Q: The target is a putative metal-sulfur cluster biosynthetic enzyme from unclassified Candidatus Bathyarchaeota.

Target sequence: MVEVNGLSEVERELYERLKEVVDPEFGFSIVERGLIDEIEVKGDKAKIVYHLTVPFCPPVFALHIGREIKRKALSISGVKEVEVRVQGHIQEEEINKALKEGE

Starting nanobody, numbered sequentially: QVQLQESGGGLVQSGGSLRLSCAASRNIADMIRFGWYRQAPGNQRELVASIYNNDGTYYVDSVKGRFTISRDIAENTVYLQMNSLNPEDTAVYYCKGFEGISDPLYAYWGKGTQVTVSS

Structure prediction before any mutation:
């Protein structure tokens, strides 16, 4: 989904940092598994959209990944606000509410 | 702490079957997920199959239709039924369990059981 050649310098730095996020079920980088659907950094705000290989897994796995994505994005110099959303999960509304409330 | 112990591995001819068992030291009904993984020499450990506390299952493509993951709460054991085995299935098989409903996730590995499939 994410095309590396179309990323800004900051978005590319974020993409590289997101390679460090490991899916605890599969043991692979979420980037290497193609789970990142959108990366956008505008000013001091970042937006990341992701999905899961197993769309019916317990929400704690989706929340773990989403929170790790948020932590990595906040580590990027100049990023002050981060929006992380999951898509395609059967409980995505509940997960996304929890991710937003952790802001 | 949860301890997991695999058994049921061994030598089997191509086309044969084996059933692996993973016995847990705690009630498996309290675990949110179990997975079977395998590692062939020189390769990374890879997921084979998962079972969740809602009894949903997931299989990697290379084993779909041949392998079945299941659990028996009364025996406190997770199983992997492996049918139509071929030499590419040769590996050490590991059971992994997840405990916890919030971050951080707690995961436990067994020590592994060898499966060798001869032609």
């Amino acid at each position: 989904m994410v095309e590396v050649n179309g990323l800004s310098e900051v978005e590319r730095e974020l993409y590289e940092r997101l390679k460090e996020v490991v899916d605890p079920e599969f043991g692979f980088s979420i980037v290497e598994r193609g789970l990142i659907d959108e990366i956008e950094v505008k000013g001091d705000k970042a937006k990341i959209v992701y999905h899961l290989t197993v769309p019916f897994c317990p929400p704690v796995f989706a929340l773990h990944i989403g929170r790790e994505i948020k932590r990595k994005a906040l580590s990027i110099s100049g990023v002050k606000e981060v929006e992380v959303r999951v898509q395609g999960h059967i409980q995505e509304e509940e997960i996304n509410k929890a991710l937003k409330e952790g802001e | 702490q949860v301890q997991l112990q695999e058994s049921g591995g061994g030598l089997v001819q191509s086309g044969g079957s084996l059933r692996l068992s993973c016995a847990a030291s705690r009630n498996i009904a309290d675990m949110i997920r179990f997975g079977w993984y395998r590692q062939a020499p020189g390769n990374q450990r890879e997921l084979v199959a998962s079972i969740y506390n809602n009894d949903g299952t997931y299989y990697v493509d290379s084993v779909k239709g041949r392998f079945t993951i299941s659990r028996d709460i009364a025996e406190n054991t997770v199983y992997l039924q492996m049918n139509s085995l071929n030499p590419e299935d040769t590996a050490v098989y590991y059971c992994k369990g997840f405990e916890g409903i919030s971050d951080p996730l707690y995961a436990y590995w067994g020590k592994g059981t060898q499966v060798t499939v001869s032609s």

A: The structures and effects described here are a model's predictions, plausible but unverified by measurement.

Q: Binder N54 grazes target F56, and G100 has no steady contact. How would you describe the predicted impact of N54D+G100D?

A: Strongly negative, most likely. No reliable pose emerges. An added negative charge may be unwelcome, but this candidate cannot show which.

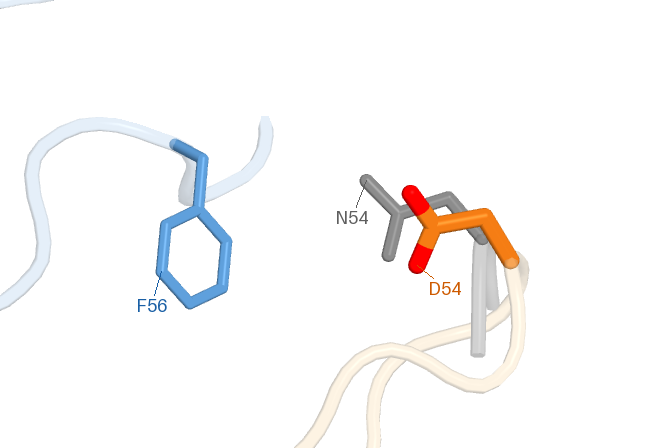
N54D overlaid on the earlier pose near target F56, with the old side chain gray, the new orange and target residues blue. Here and below, any dashes link polar atoms that lie close in one sampled model; the discussion ignores those that don't recur across predictions.

Q: Binder I32 touches target F61, F98 touches P24 and F61, and D55 has no lasting partner. Does I32V+D55G+F98I impair predicted binding?

A: No, it is left about the same. V32 adds target P58, I98 keeps only F61, and binder N54 gains a hydrogen bond to target F56's backbone. Gains and losses may cancel. The starting design stays.

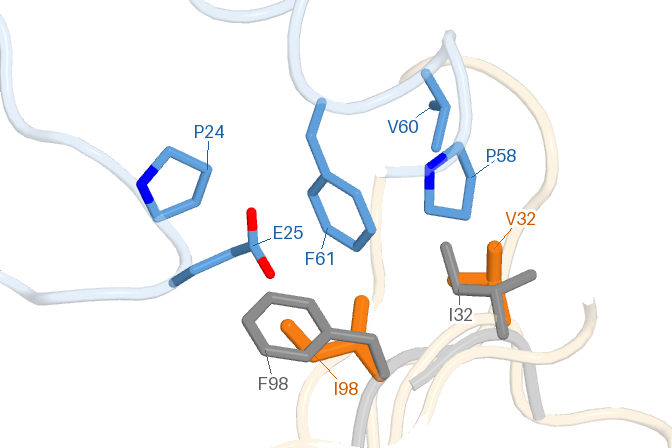
I32V and F98I with target P24, P58 and F61.

Q: Binder R33 lies against target E25 and F61, forming a salt bridge and a backbone hydrogen bond with E25. K96 hydrogen-bonds to target P24's backbone. What's the predicted outcome of R33Y+K96R?

A: A large improvement, making this the best design so far. Y33 retains the packing and R96 the P24 bond. Binder S50 gains a hydrogen bond to E25, while D103 stops packing against target H64. The salt bridge appears dispensable, though neither mutation can take sole credit.

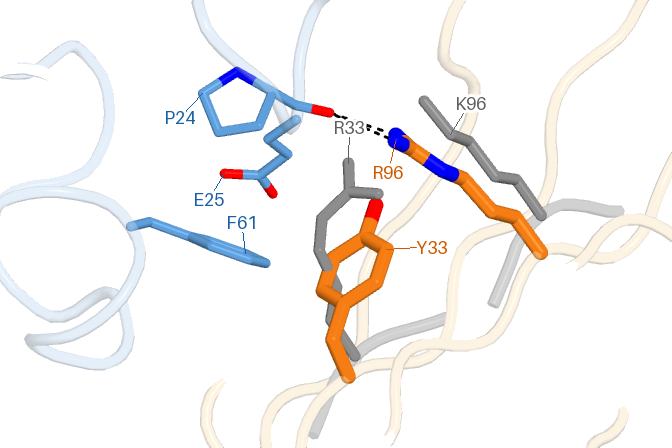
R33Y and K96R with target P24, E25 and F61.

Q: Binder I32 now skims target P58 and V60, and N54 bonds to F56's backbone. Would you estimate that I32L+N54E strengthens, weakens or preserves binding?

A: Weakens it greatly, by this estimate, leaving no dependable pose. Glutamate lacks asparagine's side-chain hydrogen-bond donor, which could matter beside a backbone.

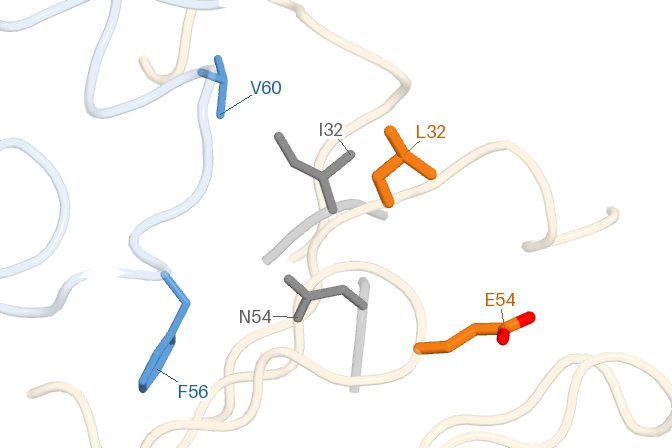
I32L and N54E with target F56 and V60.

Q: Binder Y58 rests on target F26 and V54, and L105 on P24 and H64. What impact would you expect from Y58H+L105S?

A: Very negative, most likely. The model cannot place the binder confidently. Smaller, more polar side chains probably cover both patches poorly.

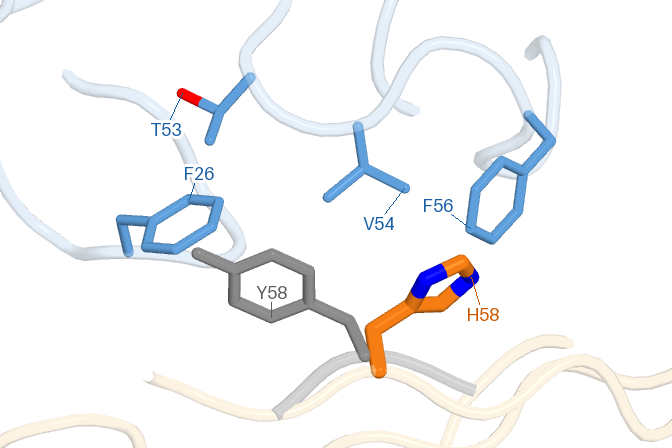
Y58H overlaid on the earlier pose near target F26 and V54.

Q: Does I32L+N54Y impair predicted binding, given binder I32's light contact with target P58 and V60 and N54's bond to F56?

A: Yes, severely. L32 only brushes P58, and Y54 finds no steady partner. The lost backbone bond is a plausible cause, but leucine is common to both candidates that change this pair.

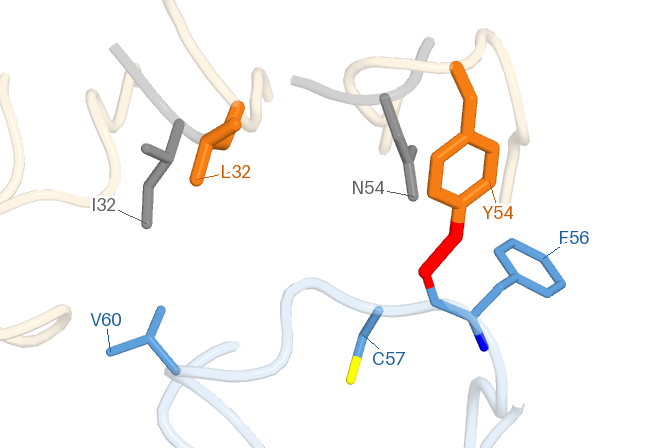
I32L and N54Y with target F56 and V60.

Q: Binder S50 hydrogen-bonds to target E25, and P104 sits against P24, F61 and H64. What's the modelled outcome of S50V+P104L?

A: A large reduction, with no convincing pose. Valine has no hydroxyl to offer E25, and removing proline may alter the binder's CDR3 loop.

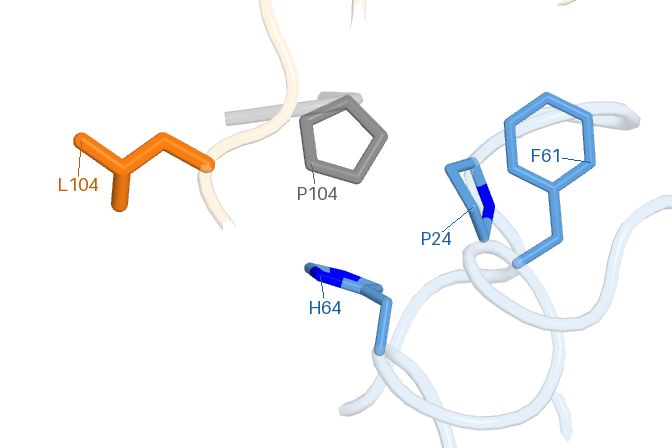
P104L overlaid on the earlier pose near target P24, F61 and H64.

Q: Binder F98 touches target F61, and P104 touches P24, F61 and H64. Is F98L+P104L expected to strengthen, weaken or preserve binding?

A: Weaken it. L98 still meets F61 and binder Y52 now reaches it too, but L104 has no lasting contact. The pose survives P104L here, hinting that S50V contributes to the previous collapse.

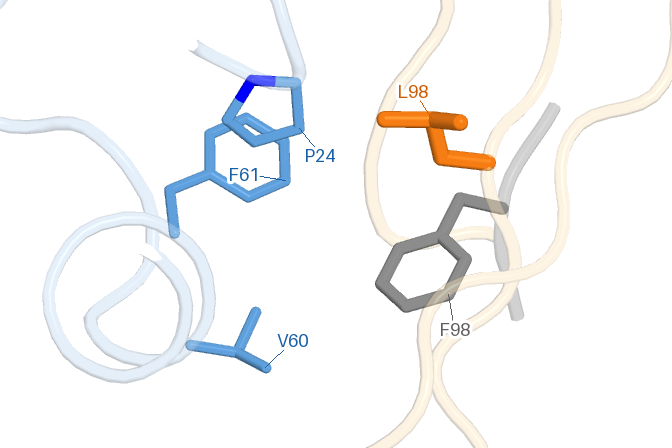
F98L with target P24, V60 and F61.

Q: Binder Y33 contacts target E25 and F61, and Y58 contacts F26 and V54. Y52 hydrogen-bonds to target E25 and packs against it, V54, F56, C57 and P58. How would you describe the predicted impact of Y33I+Y52T+Y58R?

A: Strongly negative; the pose becomes uncertain. Three rings go at once, and threonine is probably too short to cover Y52's broad patch.

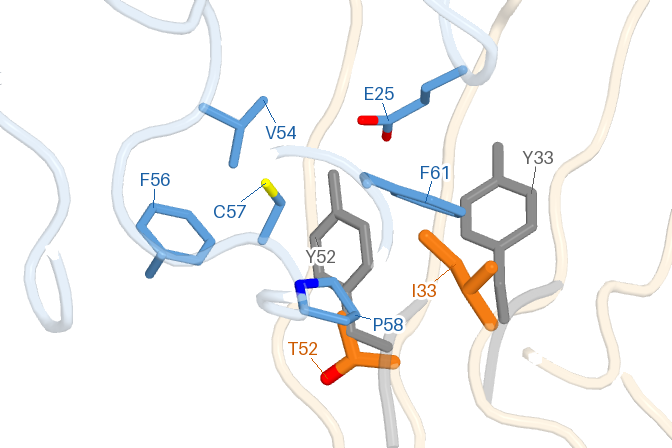
Y52T and Y33I overlaid on the earlier pose near target E25, F56 and F61.

Q: Does Y52R+F98M, replacing the binder's rings on that patch and on target F61, impair predicted binding?

A: Yes, badly, and no reliable pose remains. Arginine could in principle pair with target E25, but likely suits the surrounding nonpolar surface poorly. F98M may also contribute.

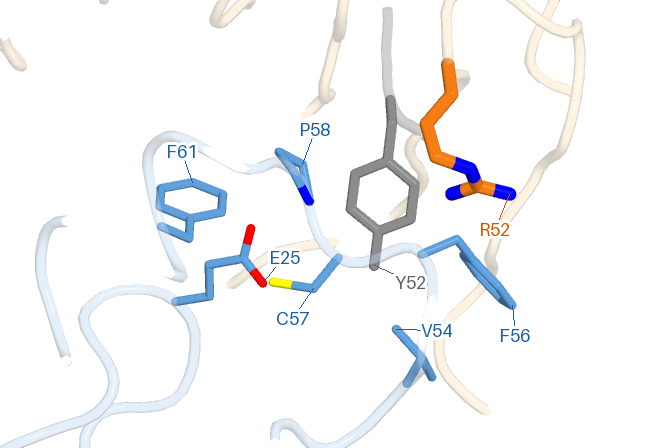
Y52R with target E25, V54, F56 and P58.

Q: Binder Y33 meets target E25 and F61, N54 bonds to F56, and Y58 covers F26 and V54. What's the computed outcome of Y33I+N54E+Y58T?

A: A large reduction, without a settled pose. Each mutation changes an interface contact, so the cost may be shared.

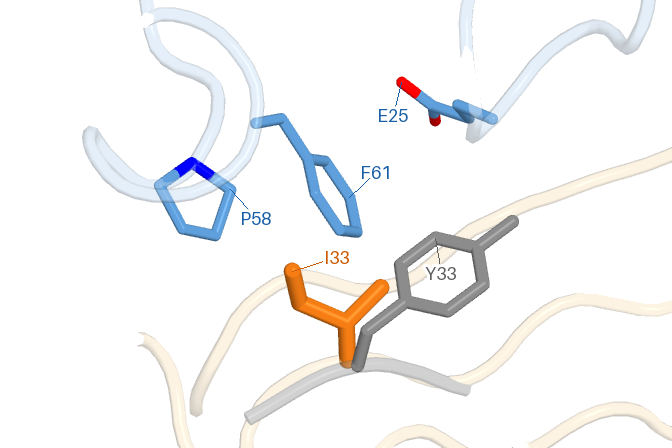
Y33I overlaid on the earlier pose near target E25, P58 and F61.

Q: Binder S50 bonds to target E25, T57 grazes F56, and L105 touches P24 and H64. What's your estimate for S50D+T57V+L105Y: stronger, weaker or preserved binding?

A: Much weaker, by this estimate, with no trustworthy pose. Aspartate may repel E25, and tyrosine may crowd the space leucine fills.

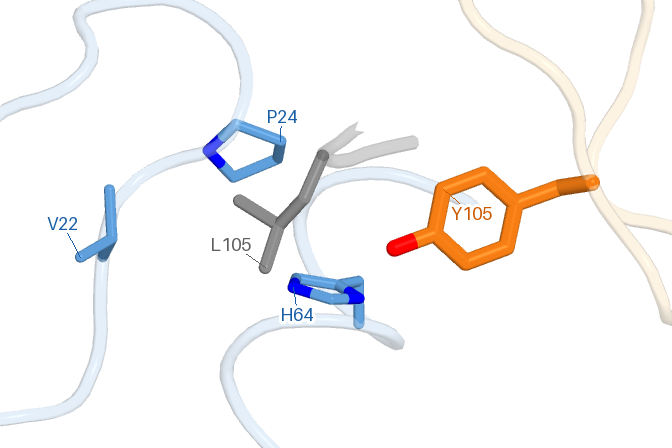
L105Y overlaid on the earlier pose near target P24 and H64.

Q: Binder Y33 packs against target E25 and F61, while G100 has no regular partner. What impact would you predict for Y33S+G100D?

A: Positive, most likely, and this becomes the best design so far. S33 keeps only F61, and D100 makes no steady contact in this comparison, so contacts don't explain the gain. Tolerance of D100 casts suspicion on N54D in the first candidate, although the backgrounds differ.

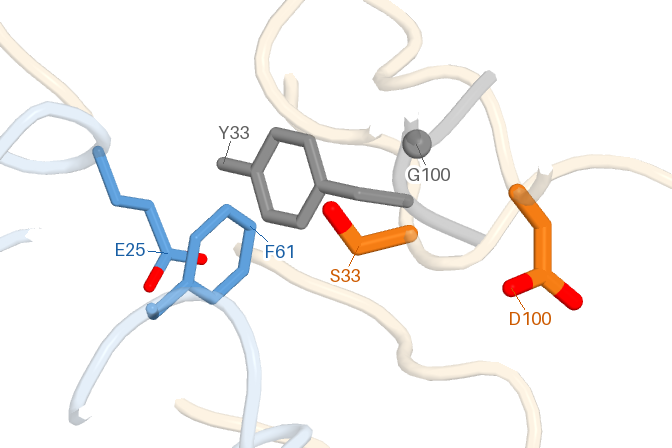
Y33S and G100D with target E25 and F61.

Q: Binder N53 brushes target P58, and R96 bonds to P24's backbone. Does N53S+R96L impair modelled binding?

A: Yes, heavily; no clear pose is found. Unlike lysine or arginine, leucine's side chain cannot donate a hydrogen bond to P24, which is the likelier problem.

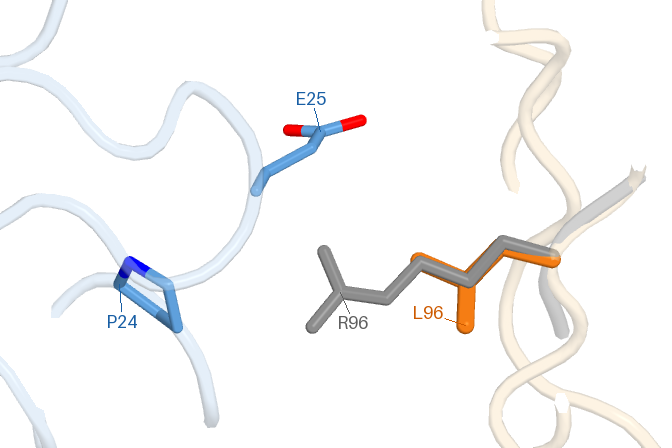
R96L overlaid on the earlier pose near target P24 and E25.

Q: In the best design so far, binder I32 contacts target P58, V60 and F61, N53 skims P58, and P104 has no steady contact. What's the predicted outcome of I32V+N53D+P104T?

A: An improvement, and all three mutations carry forward. V32 keeps P58, D53 still skims it, and T104 grazes V60. Binder D103 gains a backbone hydrogen bond with target R67, possibly because CDR3 shifts without the proline. No mutation's share is isolated.

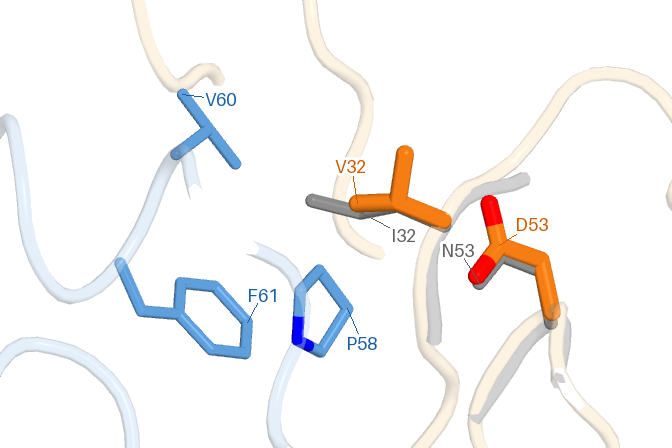
I32V and N53D with target P58, V60 and F61.

Q: Binder Y52 bonds to target E25 and covers V54 and F56 through P58, while D100 now rests on V60. Would you expect Y52M+D100V to strengthen, weaken or preserve binding?

A: Weaken it sharply, by this estimate, leaving the pose unresolved. Methionine offers neither ring nor hydroxyl. Every Y52 replacement fares poorly, though always alongside other mutations.

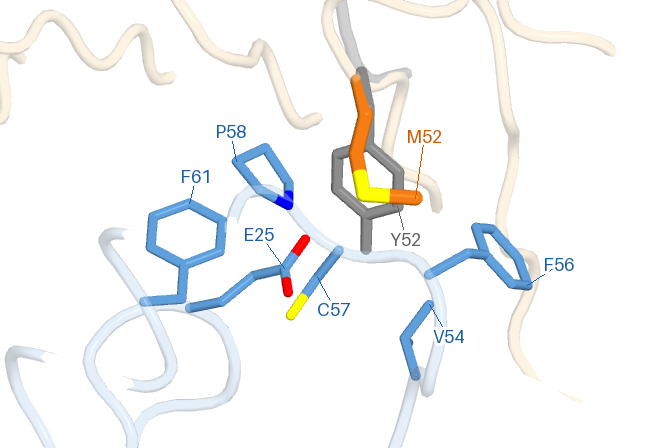
Y52M overlaid on the earlier pose near target E25, F56 and P58.

Q: Binder S50 bonds to target E25, R96 bonds to P24, and Y58 covers F26, T53 and V54. How would you describe the predicted impact of S50N+Y58T+R96K?

A: Negative, most likely. N50 and K96 keep those bonds, and binder V32 gains target F61. T58 touches target V54 and F56 but loses F26 and T53, so the missing ring is a plausible cause.

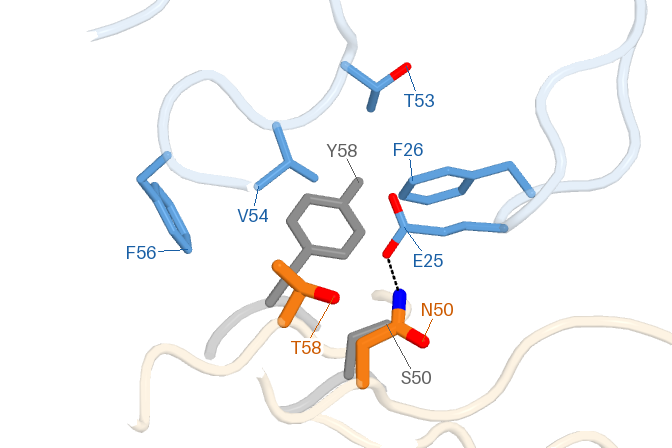
Y58T and S50N with target E25, F26, T53 and V54.

Q: Which design is best overall?

A: The one carrying I32V+R33S+N53D+K96R+G100D+P104T, predicted to bind far better than the start, with a confidently modelled interface.

Final sequence: QVQLQESGGGLVQSGGSLRLSCAASRNIADMVSFGWYRQAPGNQRELVASIYDNDGTYYVDSVKGRFTISRDIAENTVYLQMNSLNPEDTAVYYCRGFEDISDTLYAYWGKGTQVTVSS

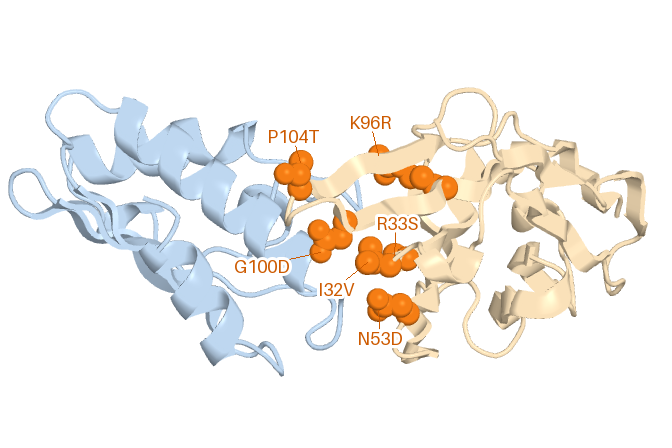
The final complex, with the target pale blue, the binder pale orange and side chains that differ from the start as orange spheres.

Q: What does this target want from a binder?

A: The predictions favor hydrogen-bond donors around the target's P24–E25 loop. Binder S50 and Y52 bond to E25, Y37 to its backbone, and R96 to P24's backbone. A salt bridge from binder position 33 appears unnecessary, and serine serves there in the best design.

They also favor broad, largely nonpolar coverage. Binder Y52 spans target V54 and F56 through P58, Y58 and L47 cover F26, F98 meets P24 and F61, and L105 lies against P24, V60, F61 and H64. At the edges, binder N54 bonds to target F56's backbone, V32 touches P58, and D103 reaches L63 and R67.

The predictions disfavor replacing binder Y52 or Y58, acidic or bulky residues at 54, losing the donor at 50 or 96, leucine at 32 or 104, and serine or tyrosine at 105. Because every candidate combines mutations, these preferences remain inferences.